The target is gamma-glutamylcyclotransferase from Gammaproteobacteria.

Target sequence: MYDSNATEQKLKSDYLFVYGTLRGTCESDAHKEYLRGADFVSPAKIRGKLYLVDYYPGLVLSETEHWALGEVYLIENEAQLHDLDVYEGCAKNSPQPHEYERRIVSAVLSSGENINAWAYIYKQDTSKFKLIESGDFLEK

Starting minibinder sequence: MSEIDRIFEALLERYAGDEEISAKLRELREIEREFDPDSPEDRKELFAIMRELAFLRRSGMEEQVRAYLEEALEAFQ

Modelled complex:
């Protein structure tokens, strides 16, 4: 079967950028349960603002001077990514409104290399939450 | 303290005056304590439920907390 390849358009990635409870350095149960089998690639950062939503942060993309610090993982398979969508409340059948949305971002690895990775972007109002000035959930 | 324990404690504190919600929360907590340690799927499902409940509580969606909690309990029947 011939698939359409007339244009370059859809970004897909096997990589996931995490900045909160899913970080390995958080030593959380969520990391253990949801990223089992995923390979750690690098510390990384993206352009964005990190807010303290609850016991976990929310990321809002921004072209300003702010950086959100995190980690990039190579996702093992599609089922793992689906489970992550359920955890972040943005799977197809997750209750509305969705707290997060999964989007492709440009992550800067510790090497300085850029890669495209999935990230969970916060979709609710952040005006009442504290900005994590450091951009690092572990230094909030 | 685990993320799940933290969320249970916050919910139980918030709904201490609502005996129906409190009883359901305690029931869900007992179900979590009886999970087969060799079956990670149940624990992952609970993680997702607890994150959603935390979001609903923080957003002031009290009716949705009650409804979702009841649906969650039925899912583990």
């Amino acid at each position: 079967m011939y698939d359409s390849n007339a244009t370059e358009q859809k970004l897909k990635s096997d990589y996931l950028f995490v900045y909160g409870t899913l970080r390995g350095t958080c030593e959380s149960d969520a990391h253990k349960e949801y990223l089992r089998g995923a390979d750690f690639v690098s510390p990384a950062k993206i352009r964005g603002k990190l807010y303290l939503v609850d016991y976990y942060p929310g990321l809002v993309l921004s072209e300003t001077e702010h950086w959100a610090l995190g980690e990039v993982y190579l996702i093992e398979n599609e089922a793992q990514l689906h489970d992550l969508d359920v955890y972040e409340g943005c799977a197809k059948n997750s209750p509305q409104p969705h707290e997060y949305e999964r989007r492709i971002v440009s992550a800067v690895l510790s090497s300085g290399e850029n890669i495209n990775a999935w990230a969970y972007i916060y979709k609710q109002d952040t005006s009442k939450f504290k900005l994590i000035e450091s951009g690092d959930f572990l230094e909030k | 303290m685990s993320e799940i324990d933290r969320i249970f404690e916050a919910l139980l504190e918030r709904y201490a005056g609502d005996e129906e919600i409190s009883a359901k929360l305690r029931e869900l907590r007992e179900i979590e304590r009886e999970f087969d340690p060799d079956s990670p799927e149940d624990r992952k499902e609970l993680f997702a439920i607890m994150r959603e409940l935390a979001f609903l509580r923080r957003s002031g969606m009290e009716e949705q907390v009650r409804a979702y909690l009841e649906e969650a309990l039925e899912a583990f029947q």

All structures and binding outcomes described here were computed rather than measured.

The first round combined F55H and Y68V. In the starting design, which served as the baseline, the binder's Phe55 on helix 3 lay against the target's Pro97, Glu99 and Gln124, while Tyr68 on helix 4 rested on the target's Pro95. Given these replacements, predicted binding dropped sharply. The variant could not be placed reliably on the target, so its contacts were unknown. Both replacements shrank a ring that had met a proline, which may have cost useful packing, but their effects could not be separated.

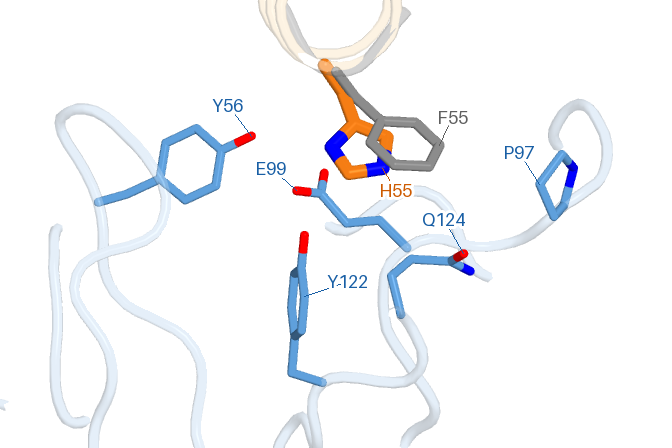
F55H overlaid on the earlier pose near target Pro97, Glu99 and Gln124, with the old side chain gray, the new one orange and target residues blue. Dashes in these pictures mark polar contacts in a single prediction; a bond that most other predictions lack is treated as absent in the text.

Round 2 tested E52Y on helix 3, where the binder's Glu52 had packed against the target's Pro95. With tyrosine engineered in, the binder was predicted to be a much looser partner. No dependable binding arrangement emerged. Aromatic rings often stack well on proline, but this position may have needed the slimmer shape or negative charge of glutamate.

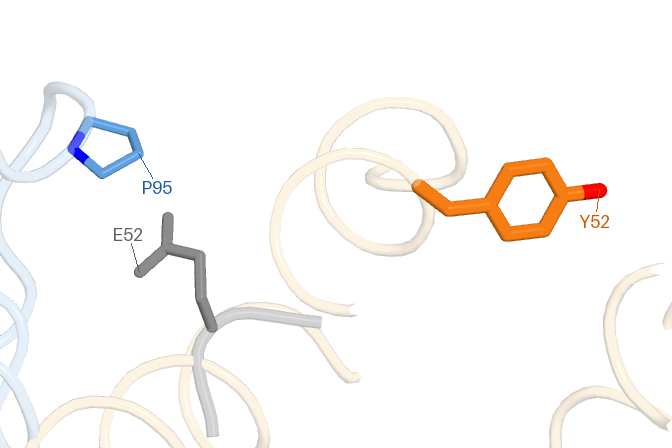
E52Y overlaid on the earlier pose beside target Pro95.

Round 3 paired K44A with F55Y. The binder's Lys44, on helix 3, had packed against the target's Glu33 and Tyr34, made a backbone hydrogen bond with Tyr34 and formed a salt bridge with Asp83. Phe55 had covered the patch around target Pro97. Computed binding was far down against the baseline, and the complex was too uncertain to read. Alanine could supply neither the reach nor the charge of lysine, a plausible cost, although this round alone could not assign the loss to either replacement.

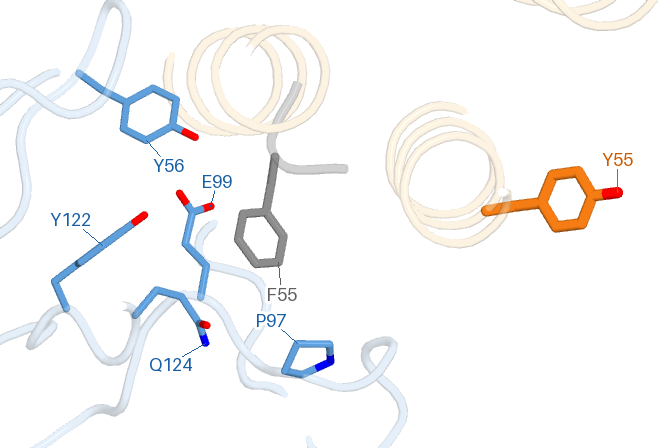
F55Y overlaid on the earlier pose among target Tyr56, Pro97, Glu99, Tyr122 and Gln124.

Round 4 introduced F55R, exchanging the binder's ring at target Pro97, Glu99 and Gln124 for a long, positively charged chain. Adding it was expected to make binding weaker. The model gave no trustworthy position for the binder. Arginine might in principle have paired with Glu99, but the result suggested that a broad, nonpolar face mattered more here than an opposite charge.

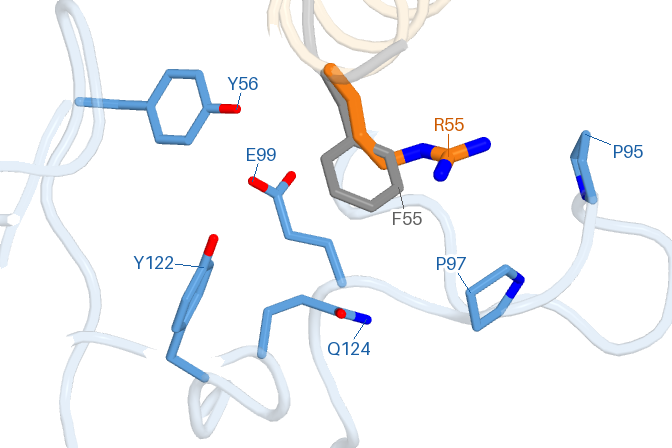
F55R with target Pro95, Pro97, Glu99 and Gln124.

Round 5 made the single replacement K44F, at the binder lysine that had lain along target Glu33 and Tyr34 and paired with Asp83. For this variant, predicted association was disfavored relative to the baseline, and its placement was uncertain. Phenylalanine offered plenty of surface for packing but no charge, so it was probably a poor match for a site flanked by acidic residues.

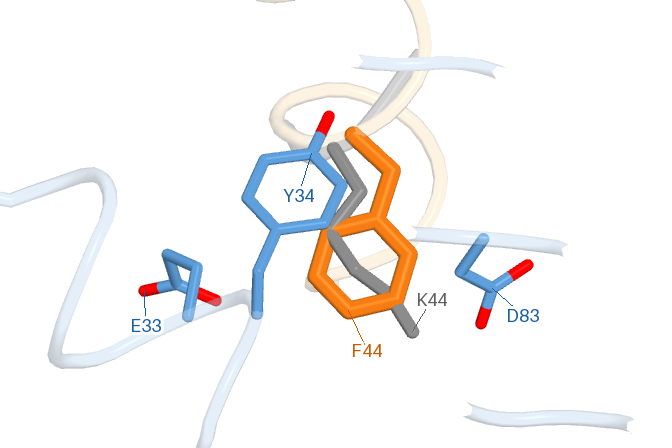
K44F with target Glu33, Tyr34 and Asp83.

Round 6 took F55H by itself, altering the binder's contact with target Pro97, Glu99 and Gln124 while leaving Tyr68 in place. Modelled binding fell steeply, again without a reliable complex. The histidine was thus enough to produce a loss like that of the first round, and the effect of Y68V remained unknown. Its smaller, more polar ring presumably covered this patch less well than phenylalanine did.

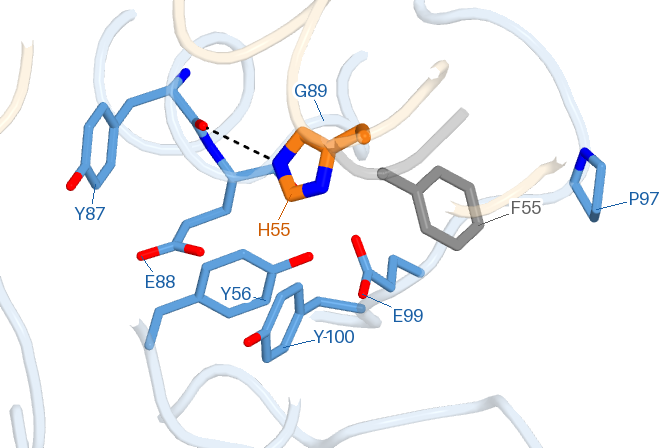
F55H with target Tyr56, Glu88, Pro97, Glu99 and Tyr100.

Round 7 combined E45M with F55Y. The binder's Glu45, on helix 3, had only grazed the target's Tyr34, and Phe55 had packed against Pro97, Glu99 and Gln124. With both engineered in, the binder was predicted to be a tighter partner, and it became the new baseline.

Met45 still only brushed target Tyr34. The binder's new Tyr55 kept the packing on Glu99 and Gln124 and formed a hydrogen bond to the backbone of Pro97. On helix 1, the binder's Glu3 gave up its hydrogen bond to target Tyr87 and instead met Ser28 and the backbone of Asp29, close to the latter's like charge. The binder's Arg6 lost contact with the target's own Tyr55, and Phe47 with target Tyr34. Neither replacement could yet be credited, but the tolerance of tyrosine here made K44A the likelier cause of the loss in round 3.

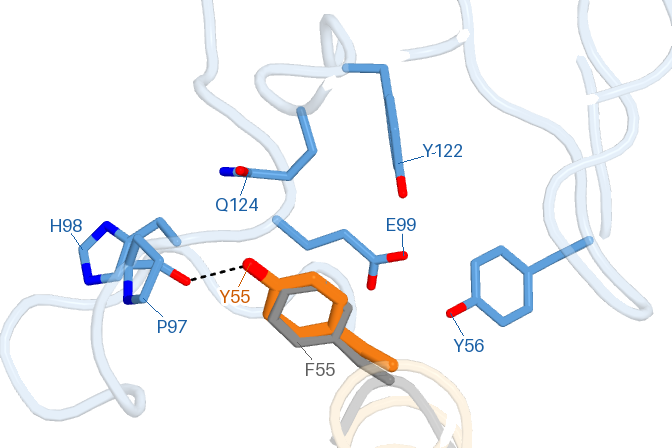
F55Y with target Pro97, His98, Glu99 and Gln124.

Round 8 added A48Q and E52F, a turn apart on helix 3. The binder's Ala48 had sat against the target's Val86, and Glu52 against Pro95. Predicted binding was far below that of the baseline. The binder shifted on the target: Gln48 only skimmed target Tyr55, Phe52 packed on that tyrosine and made a backbone hydrogen bond with it, and Glu3 left Ser28 and Asp29. The added bulk may have prevented the helix from seating as before, though either replacement could have been responsible.

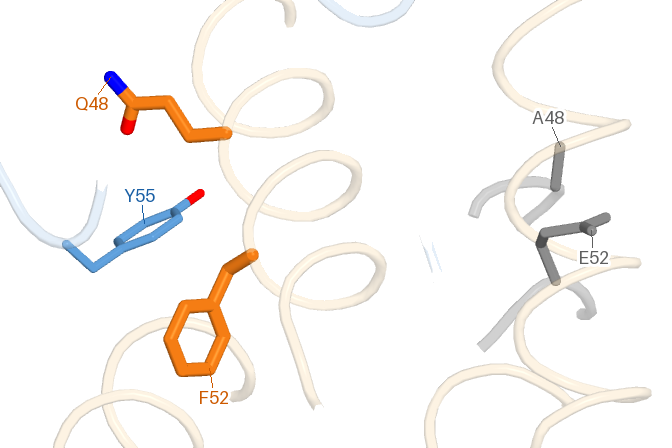
A48Q and E52F near target Tyr55, with the old binder overlaid on the new pose.

Round 9 coupled K44M with A48Q, changing the binder's contacts with target Glu33, Tyr34 and Asp83 at the first position and Val86 at the second. Adding the pair was expected to make binding much weaker. Met44 preserved the packing and the backbone hydrogen bond, and it even touched Asp83, but it could not form the salt bridge. Gln48 remained against Val86, and the binder's Glu41 no longer lay near the like charge of Asp83. The missing salt bridge fitted the earlier results at position 44, although the larger residue at 48 was an equally possible cause.

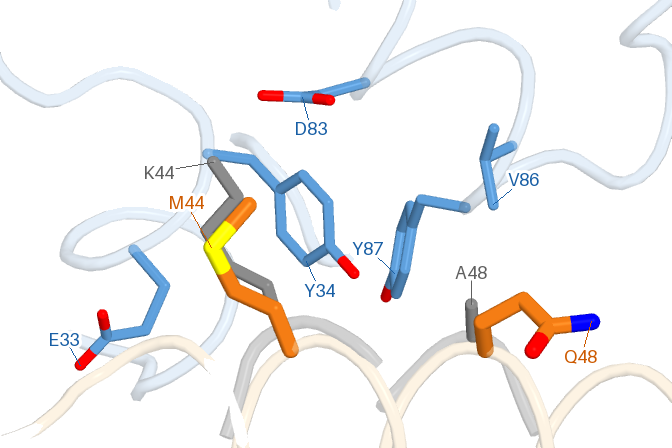
K44M and A48Q with target Glu33, Tyr34, Asp83 and Val86.

Round 10 reversed a charge with E52K, at the binder glutamate resting on target Pro95. For this variant, computed association was less favorable than for the baseline. Lys52 kept that packing and formed hydrogen bonds to the backbones of target Pro95 and Pro97, while the binder's Met61 gained contact with Pro97. However, the binder's Tyr55 lost its own hydrogen bond to Pro97. The lysine may have disturbed the fit along this loop, and its new hydrogen bonds evidently did not compensate.

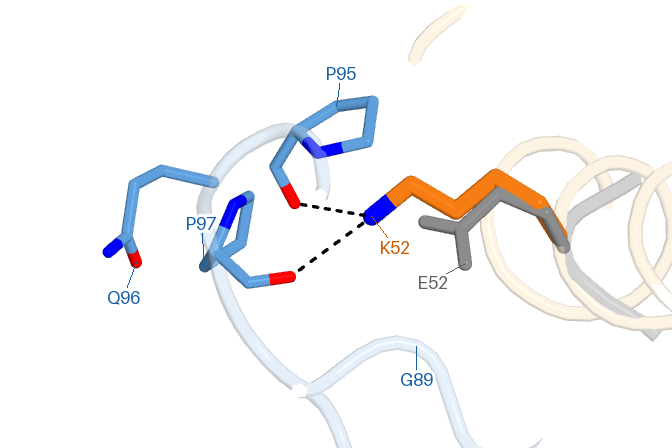
E52K with target Gly89, Pro95, Gln96 and Pro97.

Round 11 tested M50F on helix 3, where the binder's Met50 had made only glancing contact with the target's Tyr55. Given this replacement, predicted binding dropped. Phe50 found no consistent partner on the target. The binder's Glu3 left Ser28 and Asp29 and, along with Arg6, packed on target Tyr55, while Phe47 regained target Tyr34. The effect was probably indirect, perhaps through a change in how the binder's helices fitted together.

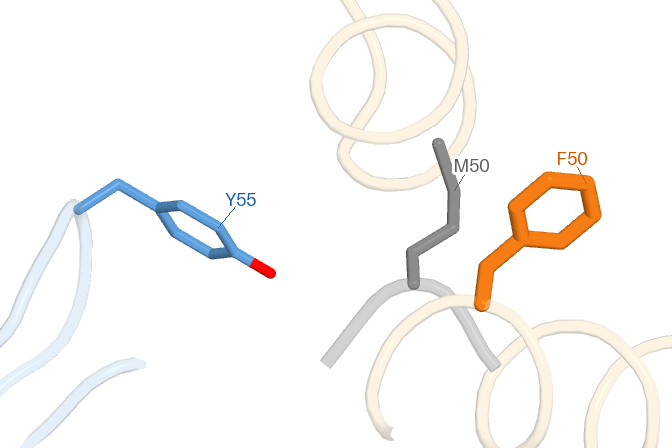
M50F beside target Tyr55.

Round 12 placed arginines on helix 3 with P40R and A54R. The binder's Pro40 had lightly touched target Glu33 and Arg36, and Ala54 had lightly touched Asp54, Tyr55 and Tyr56. So engineered, the binder was predicted to be a far looser partner, with no well-defined position on the target. Arginine at 54 may have been too large for its surroundings, or losing proline may have altered the start of the helix. A nearby acidic residue was no guarantee that an added positive charge would help.

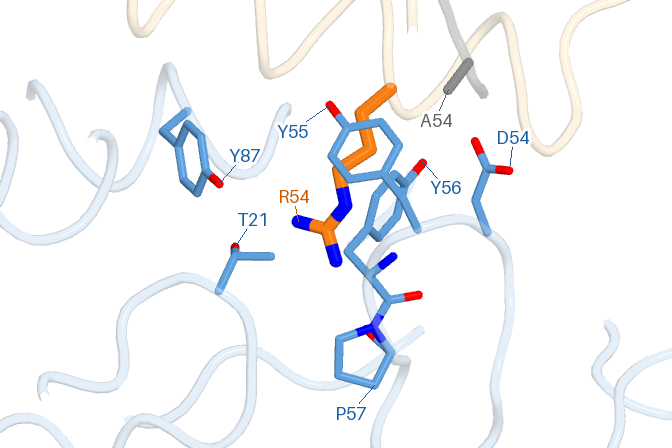
A54R overlaid on the earlier pose among target Asp54, Tyr55, Tyr56 and Tyr87.

Round 13 applied Y55F, removing the hydroxyl from the binder tyrosine that had bonded to the backbone of target Pro97 and packed on Glu99 and Gln124. Computed binding was about level with the baseline, which kept its tyrosine. Phe55 packed against the same target residues without the hydrogen bond, suggesting that the ring mattered more than the hydroxyl. Because this variant differed from the starting design only by E45M, it also pointed to Met45 as the main source of the gain in round 7. The faint contact of Met45 with target Tyr34 did not explain that benefit.

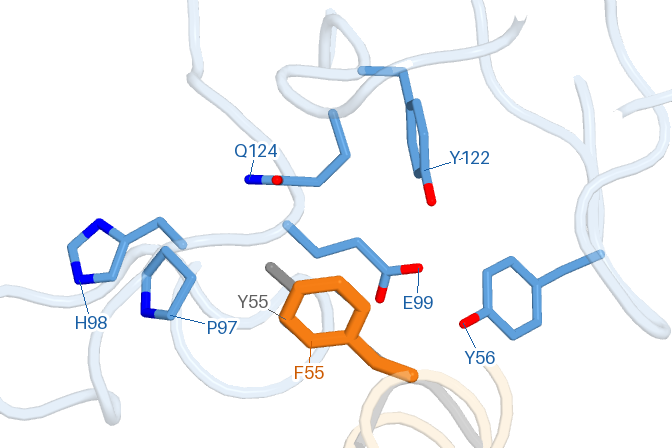
Y55F with target Pro97, His98, Glu99 and Gln124.

Round 14 tried Y55R at the same binder position, facing target Pro97, Glu99 and Gln124. Adding it was expected to weaken binding greatly. Arg55 made no lasting contact with the target, not even with Glu99. The binder's Glu3 moved from Ser28 and Asp29 to target Tyr55, and Phe47 touched target Tyr34 again. As in round 4, a flexible charged chain appeared unable to stand in for the ring.

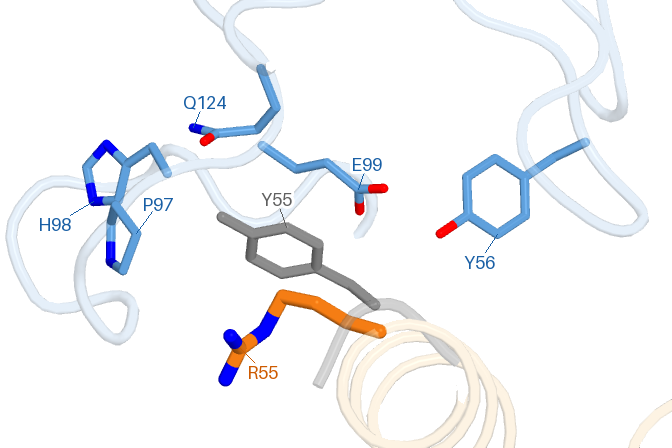
Y55R with target Tyr56, Pro97, Glu99 and Gln124.

Round 15 made A48M, lengthening the small binder side chain that had packed on target Val86. For the binder carrying it, predicted association was strongly disfavored relative to the baseline. Met48 still touched Val86. The binder's Phe47 gained contact with target Tyr34 and Glu41 moved away from Asp83, but Arg43 came near the like charge of target Arg36. Together with the glutamine variants, this suggested that position 48 had room only for a small residue, even when the larger one was hydrophobic.

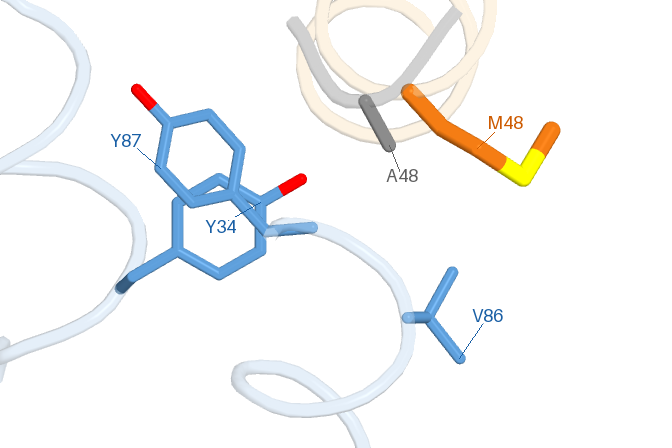
A48M with target Tyr34, Val86 and Tyr87.

Round 16 joined F47W to Y55N. The binder's Phe47, on helix 3, had packed against target Asp29, Ala30 and Tyr87, and its Tyr55 had engaged Pro97, Glu99 and Gln124. Modelled binding dropped sharply, and the complex could not be predicted with confidence. Losing the ring at 55 was a plausible cause in light of earlier rounds. Tryptophan might also have crowded its site, but it was never tested alone.

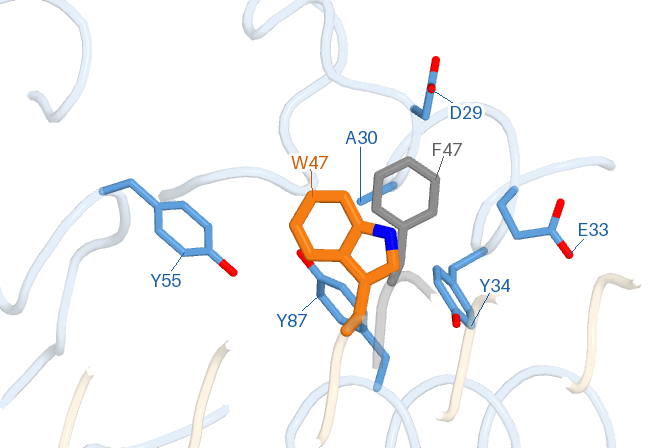
F47W with target Asp29, Ala30, Glu33, Tyr34 and Tyr87.

Round 17 introduced R51K in the middle of helix 3. The binder's Arg51 had packed against target Tyr55, Tyr56 and Tyr87, hydrogen-bonded to Tyr87 and Tyr100, made a backbone hydrogen bond with Tyr55 and formed a salt bridge with Glu88. With lysine engineered in, the binder was predicted to be a much tighter partner, and it became the baseline.

Lys51 retained the salt bridge, the backbone hydrogen bond and the packing on Tyr56 and Tyr87. It gave up the packing on target Tyr55 and the hydrogen bonds to Tyr87 and Tyr100, while the binder's Met61 gained contact with Pro97. The contacts alone did not account for so large a gain. Possibly the slimmer lysine delivered the same charge while fitting more easily among the tyrosines.

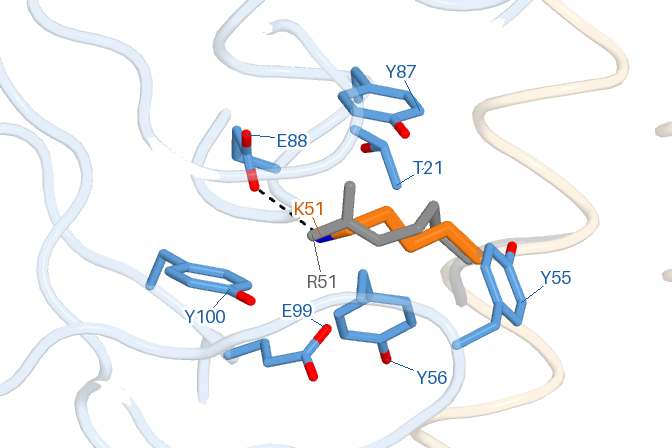
R51K with target Tyr55, Tyr56, Tyr87, Glu88 and Tyr100.

The best design overall carried E45M, R51K and F55Y. It was predicted to bind far better than the starting design, with a confidently modelled interface.

Final sequence: MSEIDRIFEALLERYAGDEEISAKLRELREIEREFDPDSPEDRKMLFAIMKELAYLRRSGMEEQVRAYLEEALEAFQ

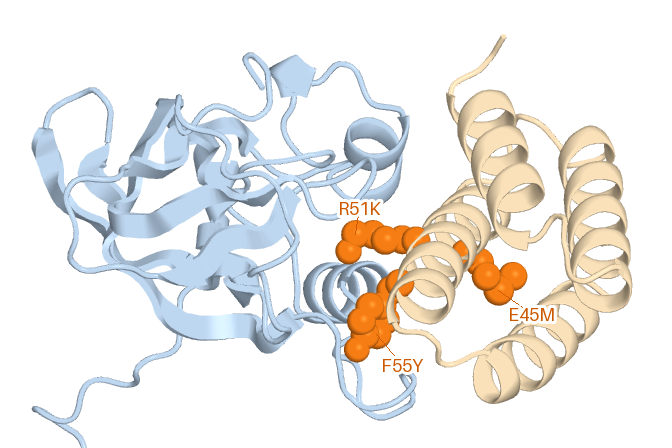
The final complex, with the target pale blue, the binder pale orange and the side chains that differ from the start as orange spheres.

Against this target, the predictions favored an interface carried mainly by the binder's helix 3. They favored lysine at 44 to pair with target Asp83, lysine over arginine at 51 to reach Glu88 among the tyrosines, and tyrosine or phenylalanine at 55 to cover Pro97, Glu99 and Gln124. Alanine suited position 48 against target Val86, glutamate suited 52 against Pro95, and methionine was preferred to glutamate at 45 for reasons that remained unclear. The binder's Phe47, packed on target Asp29, Ala30, Glu33 and Tyr87, and its Arg58, paired with Asp54 and Glu99, also appeared central, though the first was never varied alone and the second never varied at all.

The predictions argued against removing the charge at 44, enlarging 48, placing a ring at 50, using a ring or lysine at 52, or putting histidine or arginine at 55. In general, they favored side chains that fitted the available space and kept the existing salt bridges over those that merely added bulk or hydrogen bonds.